The starting design was a 73-residue minibinder that laid two helices against a Mor transcription activator family protein from an unclassified Methylobacter. All structures and outcomes here came from computation, and none from experiment.

Target sequence: MSDQIDQIAADIETIAVKFGLSEKLASDLSSAVIERIRSNLGGETYYIPKVDKQRRNNLIRSRFNGVNHADICSAFNISKSTLYRILARNMKPR

Starting binder sequence: MSEEERRRRRAALRRLIRLVKLAIEATRDFIRRFAASAGDSPESRRQIEILRPVLRAIRAFYRELARELAQSQ

Along the binder's first helix, Leu16, Leu19 and Leu22 covered a patch formed by target Gln4, Ile8, Ile37 and Asn40. Binder Glu25 and Asp29 made salt bridges with target Arg36, while binder Ala26, Thr27, Phe30 and Phe34 followed the target helix from Arg36 back to Leu25. The binder's second helix, from Gln47 to Ile58, lay over the target's Phe19–Ser22 loop and nearby Ile12 and Ala16. Each step made replacements in the reference, meaning the best binder up to that point.

With p.Arg46Ser/p.Val54Phe, the binder was predicted to hold the target far less avidly. Binder Arg46 had only grazed target Gly20, and serine made no steady contact. Phenylalanine kept the valine's partners, target Ala16 and Phe19, and added Ile15 and Leu29, but binder Leu16, Pro53 and Ile58 lost their contacts. The ring may have propped the surfaces apart, a local gain paid for elsewhere.

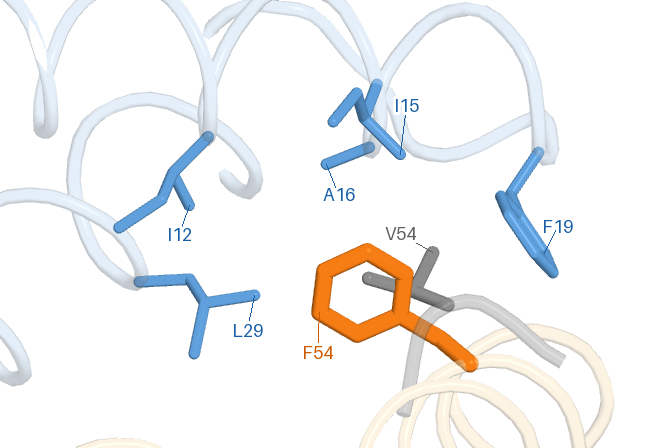
Replacement p.Val54Phe, with the old side chain gray, the new one orange, and target Ile12, Ile15, Ala16, Phe19 and Leu29 blue. Only one of the repeated predictions is pictured each time, with dashes for its possible hydrogen bonds; the text counts only contacts that most of the models share.

Next came p.Phe30Tyr/p.Ile58Ser, a far looser predicted binder than the reference. The variant could not be placed confidently on the target. Binder Phe30 had rested against target Leu25, Asp28 and Leu29, and binder Ile58 against target Ile12. Both replacements brought a hydroxyl to a largely nonpolar contact, and either could have been responsible.

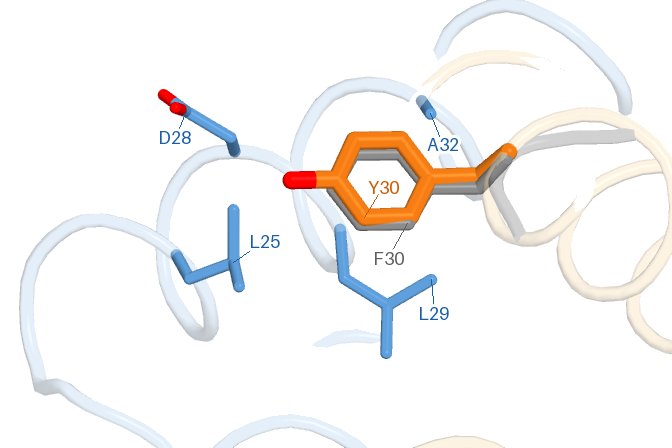
Replacement p.Phe30Tyr, overlaid on the reference pose beside target Leu25, Asp28, Leu29 and Ala32.

The prediction for p.Arg18Glu/p.Ala23Leu/p.Asp29Ser was strongly affinity-reducing. No reliable pose emerged. Binder Arg18, near target Asn40 and Leu41, reversed its charge, and serine removed the carboxylate that had paired with target Arg36. Binder Ala23 had faced target Ile8, Ile12 and Val33, touching them only lightly, though light contact need not mean room for leucine.

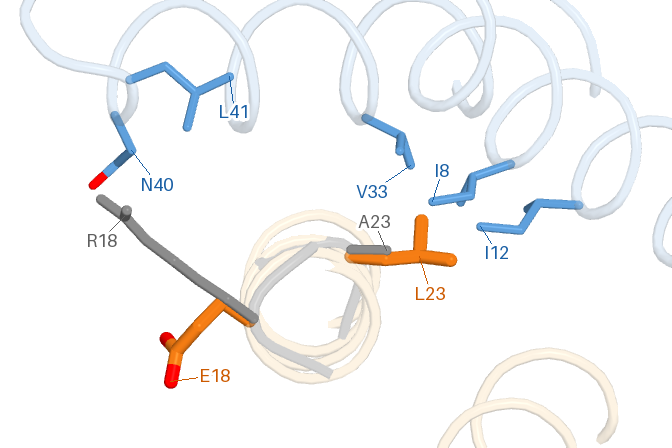
Replacements p.Ala23Leu and p.Arg18Glu, overlaid on the reference pose with target Ile8, Ile12, Val33, Asn40 and Leu41.

I'd call p.Leu16Lys/p.Leu51Pro a heavy loser for predicted binding. Lysine gave up the leucine's hydrophobic contact with target Ile8 and merely brushed target Gln4. Proline still met target Leu21, and binder Val54 gained target Ile15. However, proline lacks a backbone amide hydrogen and may have strained the second helix.

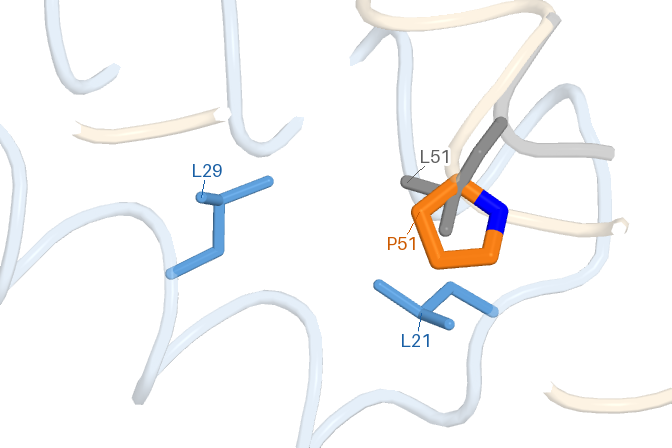
Replacement p.Leu51Pro beside target Leu21 and Leu29.

The p.Leu22Trp/p.Phe30Pro variant was modelled as engaging the target far less strongly than the reference did. Its position on the target was uncertain. Tryptophan added bulk where binder Leu22 had met target Ile37 and Asn40. Proline seemed the likelier problem, since it both removed the ring covering target Leu25 and Leu29 and put a helix breaker in the first helix.

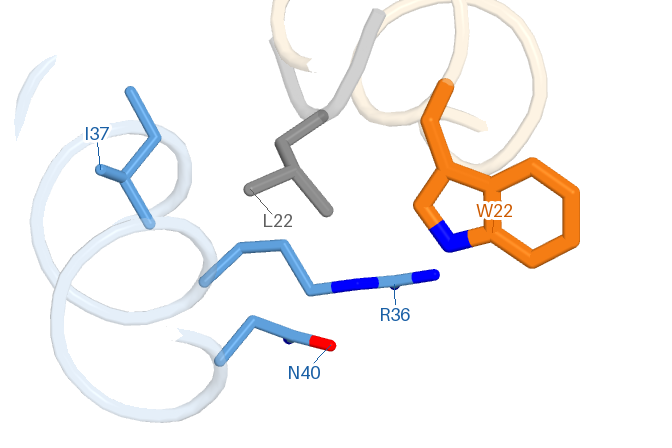
Replacement p.Leu22Trp, overlaid on the reference pose near target Arg36, Ile37 and Asn40.

With p.Leu22Gln/p.Phe34Leu/p.Leu51Val, the binder was expected to bind much less avidly. There was no dependable complex to inspect. Glutamine put a polar group by target Ile37, while the other replacements shrank the side chains facing target Leu25 and Leu21. Hydrophobic coverage probably thinned across both helices.

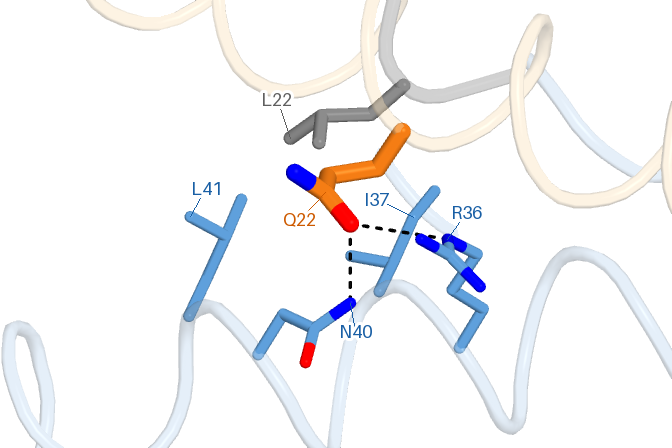
Replacement p.Leu22Gln with target Arg36, Ile37, Asn40 and Leu41.

Evaluating p.Glu25Ile/p.Ile50Trp/p.Pro53His gave a far looser predicted binder. Isoleucine touched target Arg36 but could not form the salt bridge. Tryptophan kept the contacts with the target loop and hydrogen-bonded to the backbone of its Phe19, a residue the histidine also met. Binder Val54 gained target Ile15, but binder Gln47 lost target Leu21 and its hydrogen bond to the Ser22 backbone. The new contacts apparently did not repay the old.

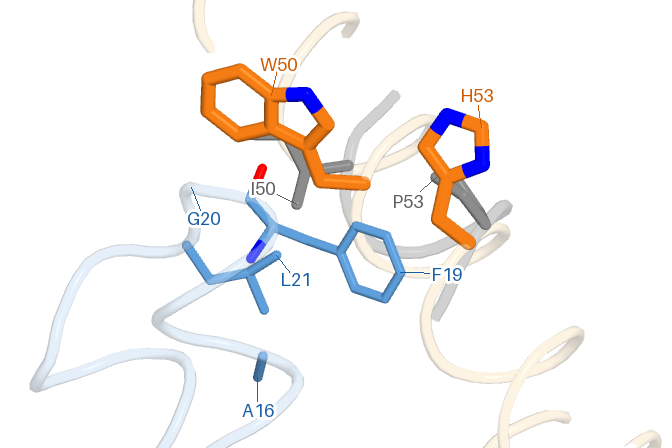
Replacements p.Ile50Trp and p.Pro53His against target Ala16, Phe19, Gly20 and Leu21.

For p.Leu19Met/p.Glu64Arg, the computed effect was affinity-enhancing, and this variant became the reference. Methionine retained target Gln4, Ile8 and Ile37 and also reached Leu41, while binder Leu22 picked up target Arg36. A longer, flexible, nonpolar side chain plausibly suited this patch. Binder position 64 had no steady target contact before or after, although an indirect contribution could not be excluded.

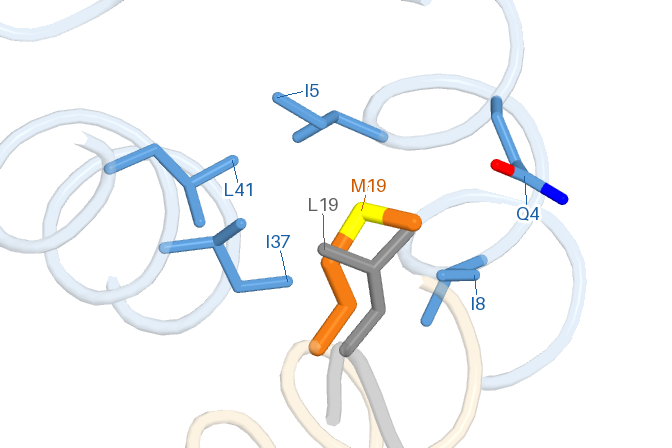
Replacement p.Leu19Met among target Gln4, Ile5, Ile8, Ile37 and Leu41.

On predicted binding, I'd rate p.Leu16Val/p.Ala26Leu a loser by a wide margin against the new reference. The model found no convincing placement. Valine shortened the side chain that had reached target Gln4 and Ile8. Binder Ala26 had sat against target Val33 and Arg36, and where a lone methyl group already makes contact, leucine may not fit.

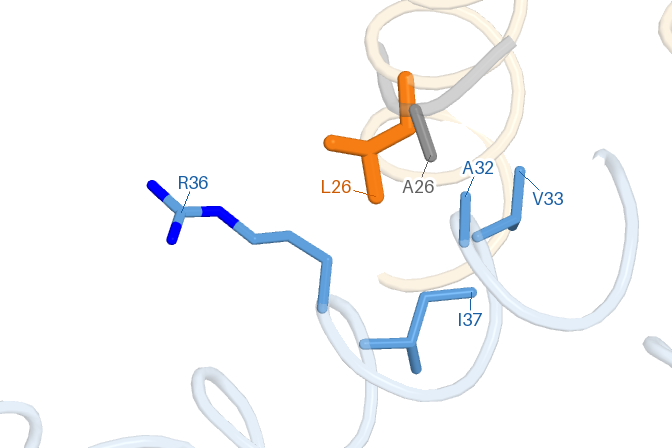
Replacement p.Ala26Leu facing target Ala32, Val33, Arg36 and Ile37.

The p.Glu25Leu/p.Phe30Gln variant was predicted to engage the target much more weakly. It too lacked a trustworthy pose. Leucine removed a charge that had complemented target Arg36, while glutamine offered a polar amide to target Leu25 and Leu29. Each site thus received chemistry that seemed better suited to the other.

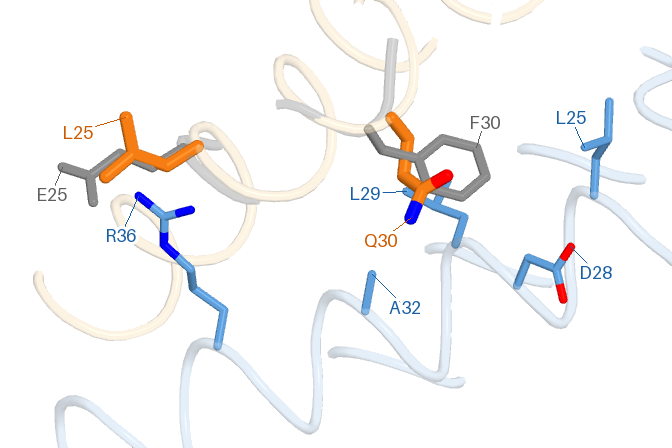
Replacements p.Phe30Gln and p.Glu25Leu with target Leu25, Asp28, Leu29, Ala32 and Arg36.

With p.Ile50Tyr/p.Pro53Arg, the binder was expected to bind about as before, so the reference stayed. Tyrosine covered target Phe19, Gly20 and Leu21 as isoleucine had. Arginine, whose long stem can lie against a ring, kept the contact with target Phe19, which binder Ala57 now also reached. This end of the interface appeared able to accept some larger side chains.

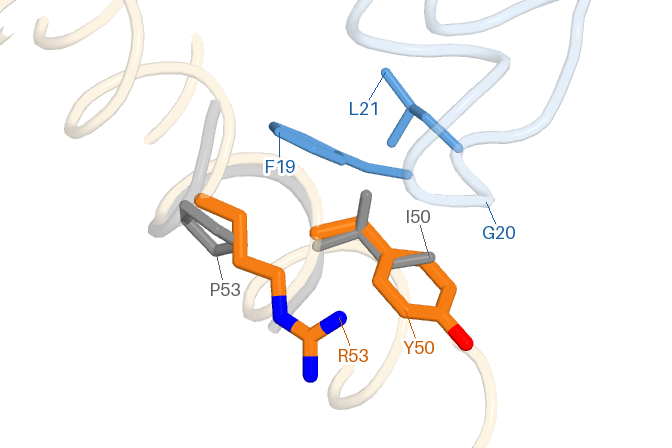
Replacements p.Ile50Tyr and p.Pro53Arg by target Phe19, Gly20 and Leu21, with the old binder overlaid on the new pose.

The combination p.Ala23Ser/p.Glu25Lys/p.Arg33Tyr made a looser predicted binder than the reference. Binder Ala23 had by now been in firm contact with target Val33, whereas serine only skimmed that residue and its hydrophobic neighbors. Lysine lost the salt bridge and put a positive charge near target Arg36, presumably an unwelcome pairing. Binder position 33 traded a faint contact with target Ala32 for one with target Leu59.

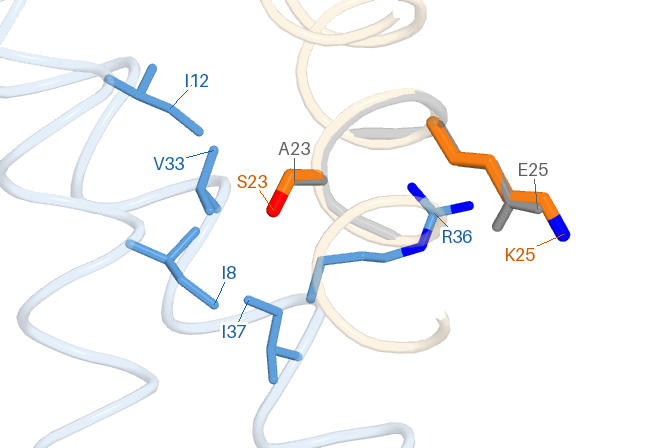
Replacements p.Ala23Ser and p.Glu25Lys near target Ile8, Ile12, Val33, Arg36 and Ile37, with the old binder overlaid on the new pose.

The modelled effect of p.Ile50Glu/p.Leu51Phe was sharply affinity-reducing. Glutamate kept only target Gly20, abandoning the hydrophobic Phe19 and Leu21. Phenylalanine still met target Leu21, and binder Val54 gained target Ile15, but binder Gln47 again lost target Leu21 and its backbone hydrogen bond. The charge, the extra bulk or both may have unsettled the fit over the loop.

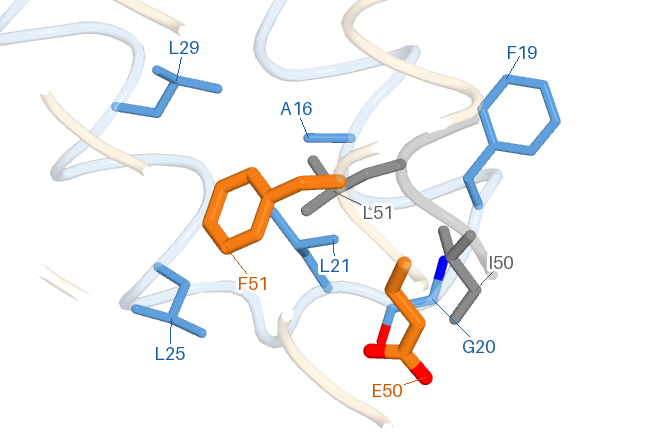
Replacements p.Ile50Glu and p.Leu51Phe with target Ala16, Phe19, Gly20, Leu21, Leu25 and Leu29.

I'd call p.Arg18Leu/p.Met19Ile/p.Ser37Thr roughly neutral for predicted binding, and it was not carried forward. Binder position 18 exchanged a hydrogen bond to the backbone of target Asn40 for nonpolar contact with target Leu41, which binder Leu22 also gained. Isoleucine kept all the methionine's partners, suggesting that coverage mattered more than the particular side chain. Binder position 37 remained without steady contact.

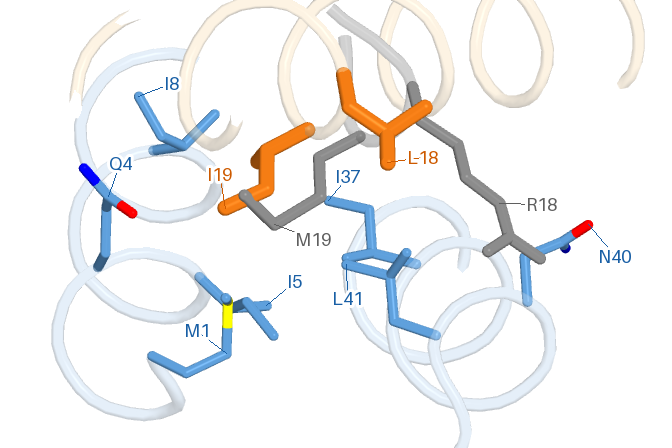
Replacements p.Met19Ile and p.Arg18Leu near target Gln4, Ile8, Ile37, Asn40 and Leu41.

The p.Ala26Leu/p.Phe34His variant engaged the target far less strongly in the prediction. Its binding position could not be established. Histidine offered target Leu25 a smaller, more polar ring. Leucine at binder position 26 had now accompanied a large loss with different partners, strengthening the suspicion of crowding against target Val33 and Arg36 without proving it.

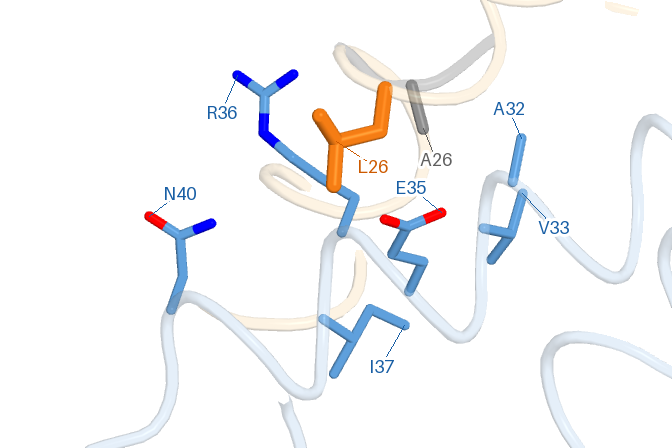
Replacement p.Ala26Leu, overlaid on the reference pose by target Ala32, Val33, Arg36 and Ile37.

With p.Phe30Arg/p.Phe34Tyr, the binder was predicted to be far less avid. Again no pose was credible. Both phenylalanines had touched target Leu25. Tyrosine preserved an aromatic ring, whereas arginine brought a charge to target Leu25 and Leu29. That looked the harsher change, even with target Asp28 nearby as a possible partner.

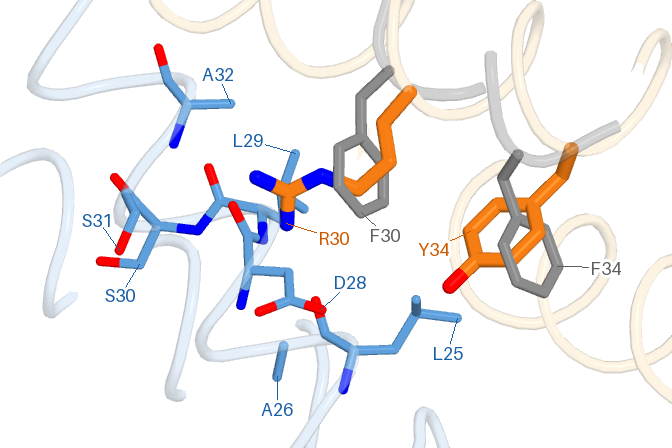
Replacements p.Phe30Arg and p.Phe34Tyr, overlaid on the reference pose near target Leu25, Asp28, Leu29 and Ala32.

Testing p.Leu16Trp/p.Pro53Leu gave a predicted binder about as tight as the reference, which was retained. Tryptophan met target Gln4 and Ile8 just as leucine had, and the new leucine kept the contact with target Phe19. Both sites seemed to have room for more nonpolar bulk, but it reached no new partners.

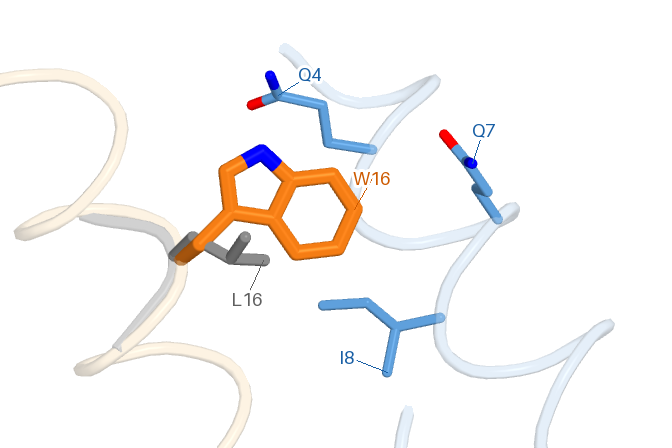
Replacement p.Leu16Trp beside target Gln4, Gln7 and Ile8, with the old binder overlaid on the new pose.

The prediction for p.Leu22Tyr/p.Phe34Tyr/p.Pro53Arg was affinity-enhancing, making this variant the reference. Binder Tyr22 kept target Ile37 and Asn40 but let go of Arg36, binder Tyr34 kept target Leu25, and binder Arg53 kept target Phe19. These contacts did not explain the gain, and no replacement could be credited alone. Tolerance of Tyr34 here did point to Arg30 as the likely cause of the loss with p.Phe30Arg/p.Phe34Tyr.

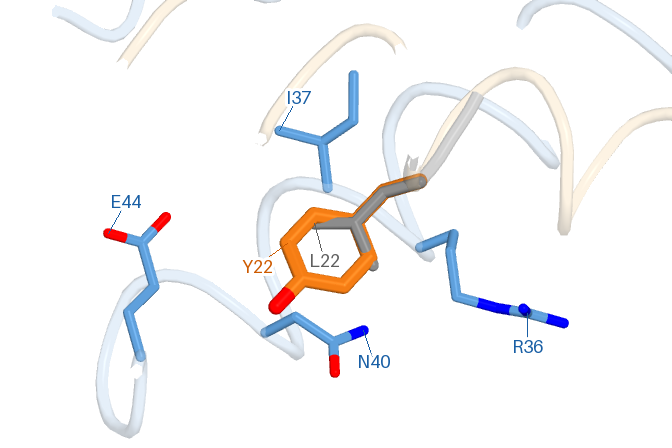
Replacement p.Leu22Tyr near target Arg36, Ile37, Asn40 and Glu44, with the old binder overlaid on the new pose.

That variant was the best overall, carrying p.Leu19Met/p.Leu22Tyr/p.Phe34Tyr/p.Pro53Arg/p.Glu64Arg. It was predicted to bind far better than the starting design, through a confidently modelled interface in which binder Arg15 also touched target Met1 and binder Arg18 formed a salt bridge with target Glu44.

Final binder sequence: MSEEERRRRRAALRRLIRMVKYAIEATRDFIRRYAASAGDSPESRRQIEILRRVLRAIRAFYRRLARELAQSQ

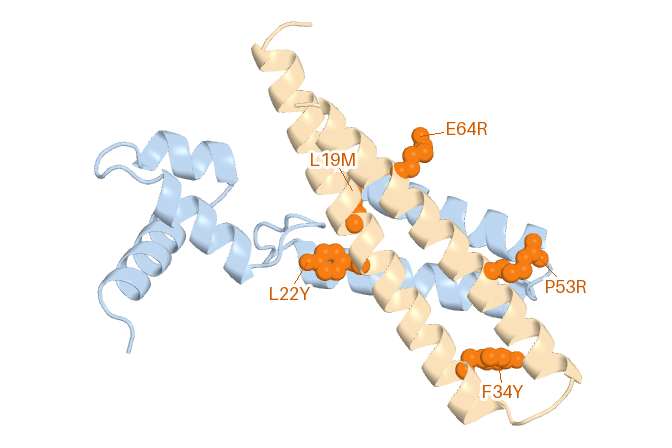
The final complex, with the target pale blue, the binder pale orange and side chains that differ from the start as orange spheres.

Taken together, the predictions favored continuous hydrophobic coverage, supported by a few polar contacts. On the binder's first helix, that meant leucine or tryptophan at 16 against target Ile8, methionine or isoleucine at 19 reaching target Ile37 and Leu41, and leucine or tyrosine at 22. They favored alanines at 23 and 26 near target Val33, acids at 25 and 29 for target Arg36, and phenylalanine at 30 with an aromatic ring at 34 over target Leu25. Every variant that replaced binder Phe30 fared far worse.

On the binder's second helix, the favored designs kept Gln47 hydrogen-bonded to the backbone of target Ser22, isoleucine or tyrosine at 50, and compact hydrophobic residues at 51, 54 and 58. Position 53 accepted proline, leucine or arginine against target Phe19. The predictions argued against extra bulk at binder positions 23, 26 and 54, charges at 16, 30 and 50, new prolines within the helices, and losing the acids beside target Arg36. Because replacements always came in groups, each of these preferences remained an inference.